# A minibinder against an RND transporter from Azoarcus taiwanensis

## The starting interface

The starting design was a helical minibinder of 89 residues, lying across the strands and an adjoining loop of an RND transporter from Azoarcus taiwanensis, or possibly one domain of it. Every structure and binding outcome here was computed, and none was measured in the laboratory.

Target sequence: MWKMTGKTLAAMLATTLISVAAHADGHLPEVEAEVRRIDQNAGKITLRHGNIPNLDMPPMTMVFQVEEKALLDGIAVGDQVVVTIEQVEGAYTLKSIRTHAP

Starting design: GLNLPLKSEESMNELMKLLFKALLKKLKGNPKKEEKLEDFFKDNFREPYEEAEREGFGEDLSDEEVDEIIEMAKKMMPGPFRSIMKAIA

Here is the predicted structure of the unmutated complex.
């Protein structure tokens, strides 16, 4: 005698993620990333980043301009970092960055 | 740590390349919008832009494939999709 199991299914993904950290106080959600490229002279950085909830952006690799070139001081290719990103006048802009080292 | 799922990030980067090819094909004949699309991708998605350029600008995509790619990008990356559409409007 064999038993029918009723759990087929569906559980695809009910992964609850995330509380979005964007809120009225103006704090942007922090995102983990790996630095893939730095162009100090152009003020640009390429990041392999996690989900960016305030921009509806999934994990991917893309280029960000920096608000000030000094933000890139001390950052090197291969670094694991925590960043905040927003769109300023249509441009994807790094607002803050710090290393996330053990 | 930072441990992005490599398959997902790679899939999104590939989808972005395919989206550029699909949109460039869809905008064929409108040089002003083609230039806006190219400039936006060079500024924000440079590697997908460069790979697409080496692969021939979507000449190998059927009209059905173009539509499928655009629908997938709208679903999977809504923020970037909206930004791209705004940039070429």
């Amino acid at each position: 005698m064999w038993k029918m199991t009723g759990k087929t299914l569906a559980a695809m993904l009910a992964t609850t993620l995330i509380s979005v950290a964007a809120h009225a106080d103006g704090h942007l959600p922090e995102v983990e990333a790996e630095v893939r490229r730095i162009d100090q002279n152009a003020g640009k950085i390429t990041l392999r980043h996690g989900n960016i909830p305030n921009l509806d952006m999934p994990p991917m690799t893309m280029v960000f301009q920096v608000e000030e070139k000094a933000l890139l001081d001390g950052i090197a290719v291969g670094d694991q970092v925590v960043v905040t990103i927003e769109q300023v006048e249509g441009a994807y802009t790094l607002k803050s960055i710090r290393t996330h080292a053990p | 740590g930072l441990n992005l799922p490599l398959k997902s990030e790679e899939s999104m980067n590939e989808l972005m390349k395919l989206l550029f090819k699909a949109l460039l094909k869809k905008l064929k004949g409108n040089p002003k919008k083609e230039e806006k699309l190219e400039d936006f991708f060079k500024d924000n998605f440079r590697e997908p832009y460069e790979e697409a350029e080496r692969e021939g600008f979507g000449e190998d995509l059927s009209d059905e494939e173009v539509d499928e790619i655009i629908e997938m990008a709208k679903k999977m990356m809504p923020g970037p999709f909206r930004s791209i559409m705004k940039a070429i409007a």

The binder's first helix rested on the target's Pro58, Pro59 and Met60, its second paired backbone to backbone with Val63, and its fifth met Asp56, Met57, Gln87 and Tyr92. Each round made swaps in the best design so far and was compared with it.

## Around the target's methionine strand

Round 1 tried Pro5→Asp/Glu9→Ala. Pro5 had no steady contact, while Glu9 lay against the target's Arg48, Pro59 and Met60, with a salt bridge to Arg48 and a hydrogen bond to Thr61. The pair was predicted to improve binding and was kept. Ala9 preserved the packing, and the binder's Glu10 took over the salt bridge; its Phe45 reached the target's Met60 as its Met12 let go. A small side chain may be enough at position 9, though Asp5, also without steady contact, could have contributed.

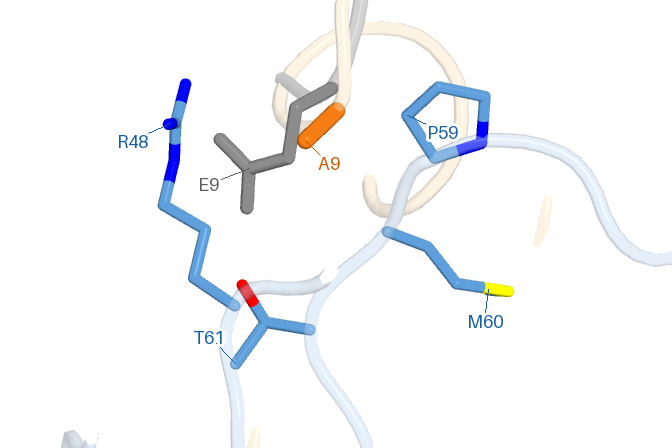
Glu9→Ala, with the old side chain gray, the new one orange, and the target's Arg48, Pro59, Met60 and Thr61 blue. Only one of the repeated predictions is pictured each time, with dashes for its possible hydrogen bonds; the text counts only contacts that most of the models share.

Round 2 made Asn3→His, at a loop position with no lasting hold on the target. The swap was predicted to be neutral and was set aside. Histidine found no partner either, which probably explains the indifference.

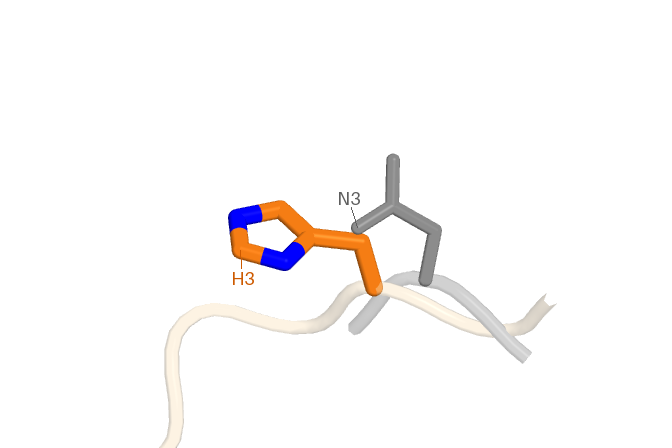
Asn3→His, with no target residue near enough to be drawn.

In round 3, Phe45→Ala removed a loop side chain that leaned on the target's Met60 and Met62. The result was a better predicted binder and became the best design so far. Ala45 only grazed Met62 and Val63, but the binder's Asn13 gained a hydrogen bond to the target's Thr61, and its Met77 settled on Met60. The ring may have kept those neighbors from seating fully.

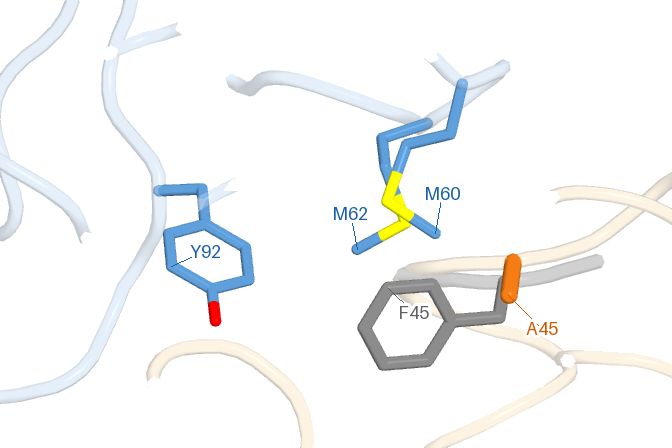
Phe45→Ala beside the target's Met60, Met62 and Tyr92.

## The target's Asp56 loop and the flanking strands

Round 4 tested Ser83→Asn in the fifth helix, where serine hydrogen-bonded to the target's Gln87 and Tyr92. This design was predicted to bind worse and was dropped. Asparagine bonded to the same partners, so the contacts do not explain the decline.

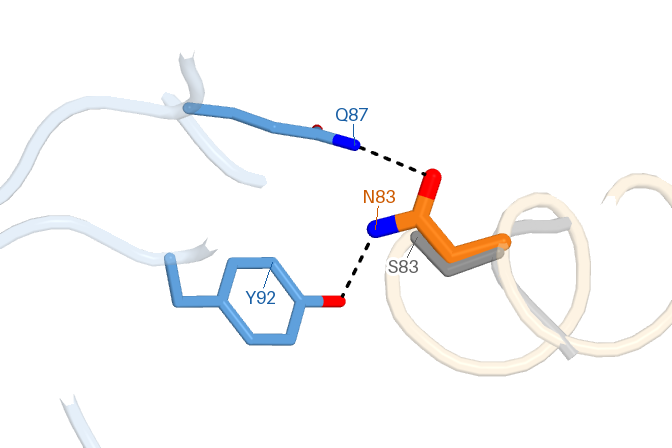
Ser83→Asn with the target's Gln87 and Tyr92.

Round 5 combined Glu47→His/Met76→Ile. Glu47, in the third helix, formed a salt bridge with the target's Arg36, and Met76 brushed Pro58. The variant scored below the best design so far. His47 had no steady partner, Ile76 still brushed Pro58, and the binder's Met77 slipped off the target's Met60. Losing the charge pair was a plausible cause, though the swaps were not separated.

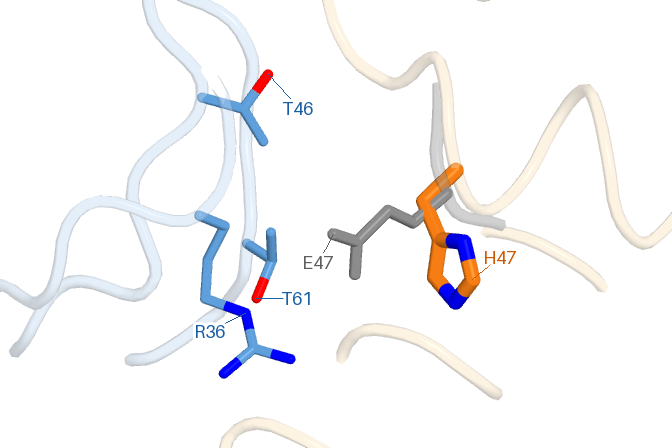
Glu47→His near the target's Arg36, Thr46 and Thr61.

Next, round 6 introduced Leu6→Gln/Gly79→Arg. Leu6 hydrogen-bonded through its backbone to the target's Arg48, and Gly79 paired its backbone with that of Asp56. Together the swaps were predicted to impair binding severely, and neither was kept. Gln6 merely rested on Arg48, while Arg79 packed on the target's Leu55 and bonded to its backbone instead. The binder's Pro78 also left Asp56. Glycine, having no side chain, may permit a close approach that arginine cannot.

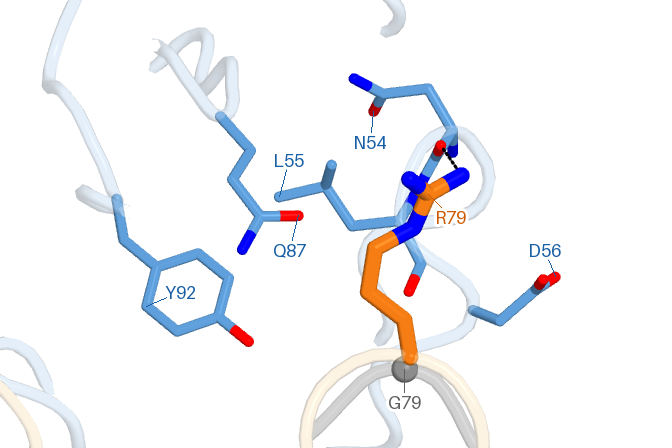
Gly79→Arg among the target's Leu55, Asp56, Gln87 and Tyr92.

Round 7 paired Glu47→Gln/Pro78→Arg, replacing the partner of the target's Arg36 and a proline that sat against Asp56. This was a poorer predicted binder and went no further. Arg78 added a salt bridge to Asp56 and the binder's Pro80 reached Pro58, but Gln47 held nothing. The binder's Met77 lost the target's Pro58 and Met60, and its Asn13 lost a hydrogen bond to Thr61. The new charge pair apparently could not make up for these losses.

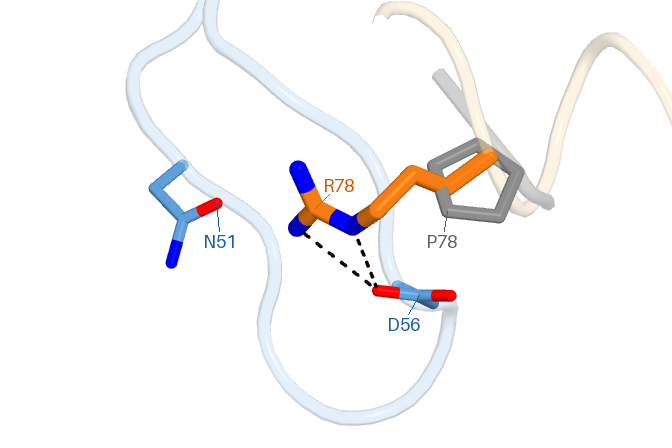
Pro78→Arg beside the target's Asn51 and Asp56.

## Across the central strands and their charged rim

Round 8 brought Leu6→Glu/Glu10→Met/Asn44→Phe/Pro80→Gly. Leu6 bonded to the target's Arg48 and Glu10 lightly touched it, Asn44 paired with the backbone of Val63, and Pro80 lay on Met57. The variant was predicted to bind far worse and was discarded. It could not be placed reliably on the target, so its contacts are unknown. Disturbing several separate footholds at once may have been too much.

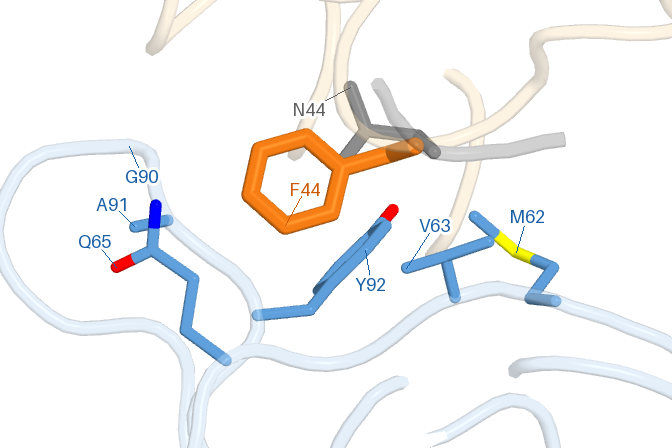
Asn44→Phe near the target's Met62, Val63 and Tyr92.

Round 9 tried Asp5→Gln/Leu6→Asn/Ala45→Asn/Glu47→Asp. Asp5 skimmed the target's Pro59 and Ala45 skimmed Met62 and Val63, while Leu6 bonded to Arg48 and Glu47 to Arg36. The set was predicted to be strongly deleterious and was not retained. Gln5 lost contact, Asn6 packed on Arg48 without the hydrogen bond, and Asn45 only grazed the target from Met60 to Met62. The shorter Asp47 switched to Arg37, and the binder's Met77 again left the target's Met60. An acid at position 47 was thus no guarantee, although any of these swaps could have been responsible.

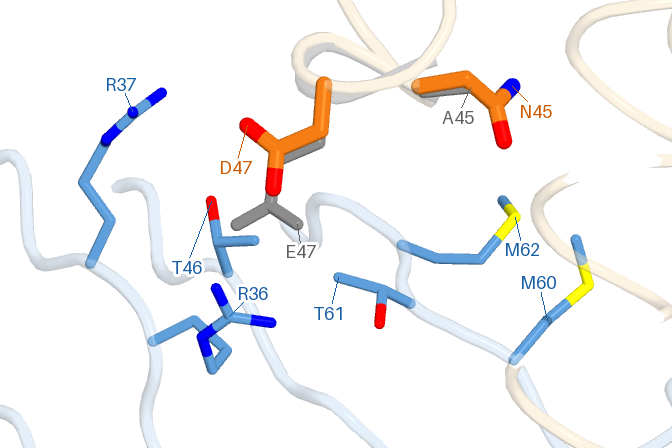
Glu47→Asp/Ala45→Asn near the target's Arg36, Arg37, Met60 and Met62.

In round 10 came Ala9→Val/Asn13→Ser/Glu50→Trp/Met77→Gln. Ala9 nestled against the target's Arg48, Pro59 and Met60, and Asn13 packed on Met60 and hydrogen-bonded to Thr61. Glu50 just reached Arg37, and Met77 covered Pro58 and Met60. The design scored far below the best design so far, and no trustworthy pose emerged. Shortening Asn13 and putting a polar amide on a hydrophobic patch were both possible causes.

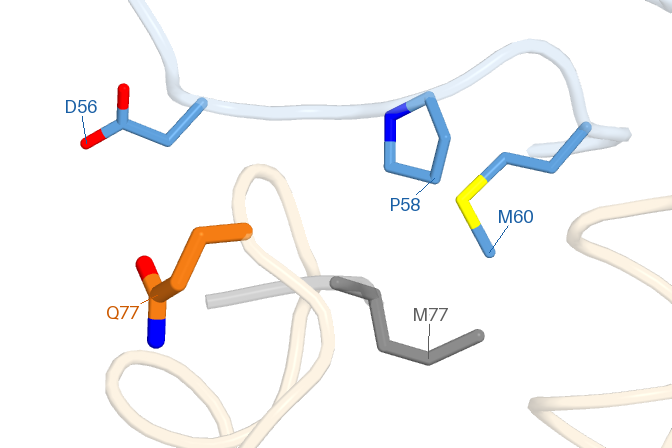
Met77→Gln, laid onto the earlier design's pose, with the target's Asp56, Pro58 and Met60.

Round 11 made Asp43→Asn/Arg46→Ala/Pro48→Val/Glu65→Gln. Asp43 had a salt bridge to the target's Lys44, and Arg46 was in slight contact with Arg37 and Val63. The binder's Pro48 and Glu65 had no steady contacts. This combination was predicted to bind better, and all its swaps were carried forward. Asn43 gave up the salt bridge, Ala46 stayed peripheral, and Val48 and Gln65 remained out of contact, while the binder's Glu47 now also packed on the target's Thr46. Removing a positive charge beside the target's Arg37 may have helped, as might relieving the third helix of a proline, but neither was tested alone.

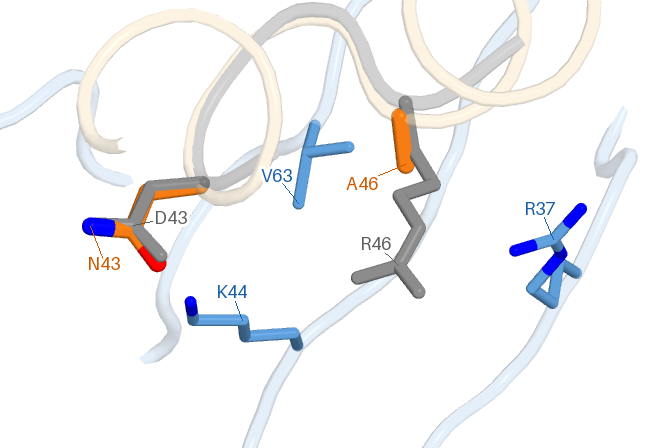
Asp43→Asn/Arg46→Ala by the target's Arg37, Lys44 and Val63.

## The binder's first and fifth helices

Round 12 tested Glu10→Tyr/Gly79→Ser, replacing the salt bridge partner of the target's Arg48 and the glycine paired with Asp56. It gave a much poorer predicted binder, which was dropped. Tyr10 made no steady contact, and Ser79 bonded to the target's Leu55 and Tyr92 in place of Asp56. The binder's Pro78 and Arg82 lost Asp56 too, while its Pro80 gained Met60. As in round 6, a side chain at position 79 seemed to shift the fifth helix, though again another swap accompanied it.

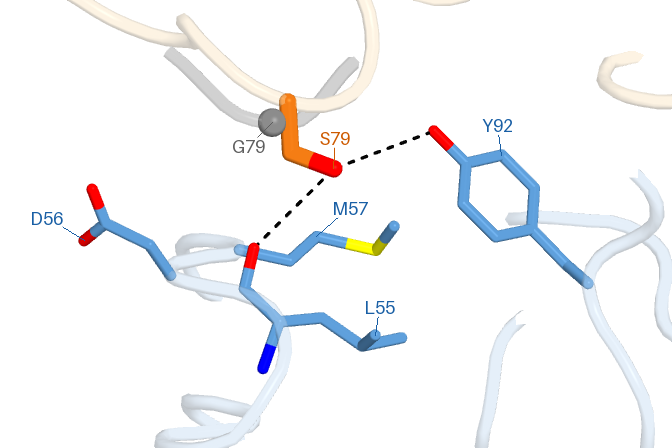
Gly79→Ser with the target's Leu55, Asp56, Met57 and Tyr92.

Round 13 combined Ala9→Pro/Asn43→Asp. Ala9 sat against the target's Arg48, Pro59 and Met60, and Asn43 made glancing contact with Lys44 and Val63. The variant scored about level with the best design so far, which stayed in place. Compact Pro9 kept the same packing, and Asp43 did not recover its salt bridge, so the interface apparently changed little.

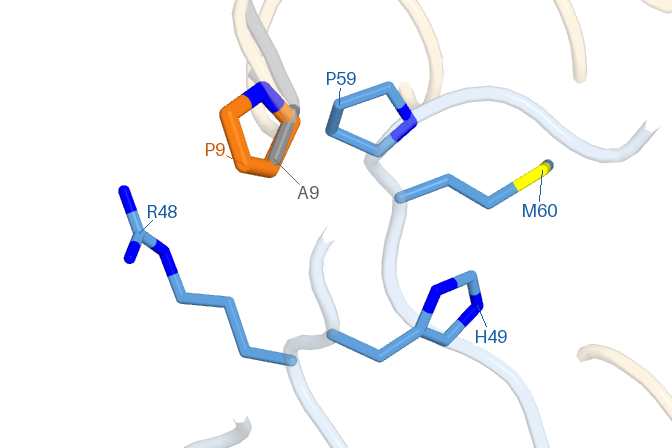
Ala9→Pro against the target's Arg48, Pro59 and Met60.

Round 14 applied Ala9→Ser/Asn13→Tyr/Glu47→Thr/Glu50→Val. Ala9 and Asn13 held the target's surface around Met60 and Thr61, while Glu47 and Glu50 formed salt bridges with Arg36 and Arg37. The swaps were predicted to impair binding greatly and were abandoned. With no dependable pose, the cause remained uncertain, but tyrosine could have crowded the strand just as both arginines lost their acidic partners.

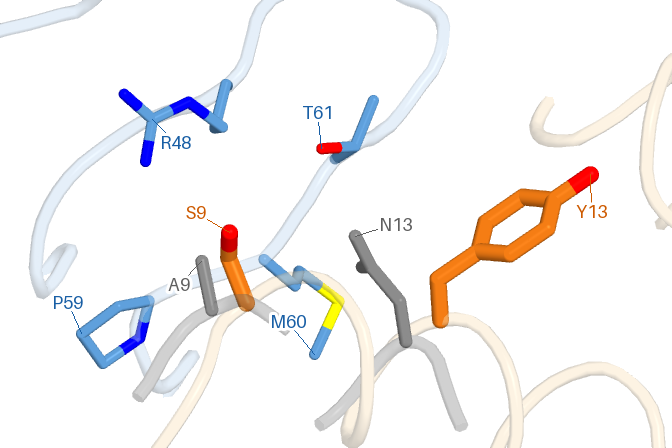
Ala9→Ser/Asn13→Tyr by the target's Arg48, Pro59, Met60 and Thr61.

Round 15 introduced Met77→Glu/Pro80→Arg, where Met77 lay on the target's Pro58 and Met60, and Pro80 on Met57. The pair was predicted to be highly deleterious and was not kept. The binder's position could not be settled. Charged groups are costly to bury and probably suited this hydrophobic surface poorly.

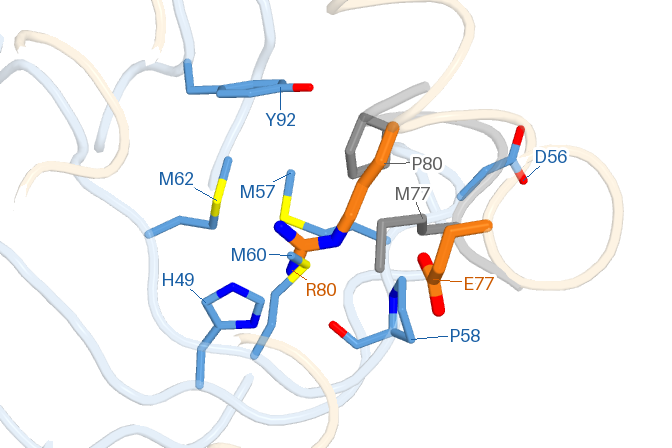
Met77→Glu/Pro80→Arg, laid onto the earlier design's pose, with the target's Met57, Pro58 and Met60.

Round 16 made Arg82→Gln, altering a residue that formed a salt bridge with the target's Asp56. Predicted binding was essentially unchanged, and arginine stayed. Gln82 had no steady contact, suggesting that this bridge contributed little.

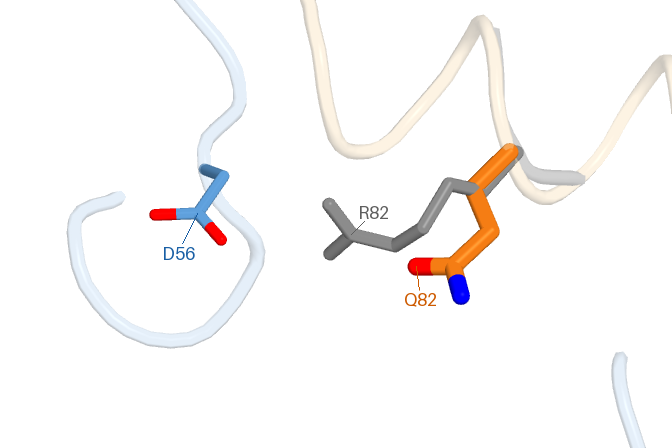
Arg82→Gln beside the target's Asp56.

## The whole interface

The best design overall came from round 11 and carried Pro5→Asp/Glu9→Ala/Asp43→Asn/Phe45→Ala/Arg46→Ala/Pro48→Val/Glu65→Gln. It was predicted to bind far better than the start, with a confidently modelled interface.

Final design: GLNLDLKSAESMNELMKLLFKALLKKLKGNPKKEEKLEDFFKNNAAEVYEEAEREGFGEDLSDEQVDEIIEMAKKMMPGPFRSIMKAIA

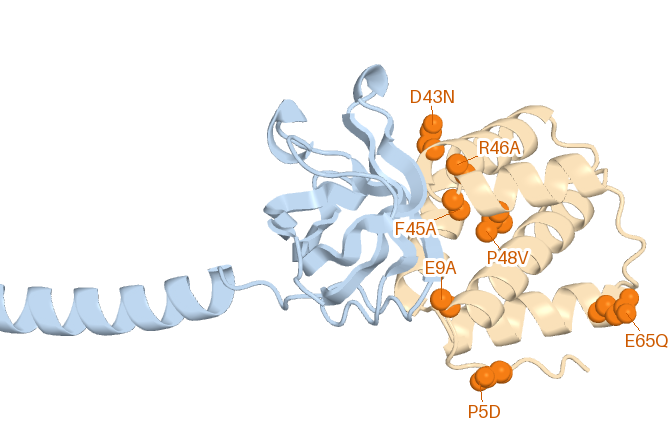
The final complex, with the target pale blue, the binder pale orange, and side chains that differ from the start as orange spheres.

The predictions favored hydrophobic cover for the target's Met57 to Met62, supplied by the binder's Met12, Met16, Met77 and Pro80, with compact alanine or proline at position 9. Around this lay hydrogen bonds from the binder's Asn13 to the target's Thr61, from Ser83 to Gln87 and Tyr92, and from the backbones of Asn44 and Gly79 to Val63 and Asp56. Binder glutamates at 10, 47 and 50 met the target's Arg48, Arg36 and Arg37, whereas the salt bridges from binder positions 43 and 82 appeared dispensable.

Single swaps favored alanine over phenylalanine at binder position 45 and serine over asparagine at 83. Less certainly, since the evidence came from grouped swaps, the predictions argued against any side chain at 79, polar or charged residues at 77, a positive charge facing the target's Arg37, and replacing the binder's Leu6, Asn13, Glu47 or Pro80.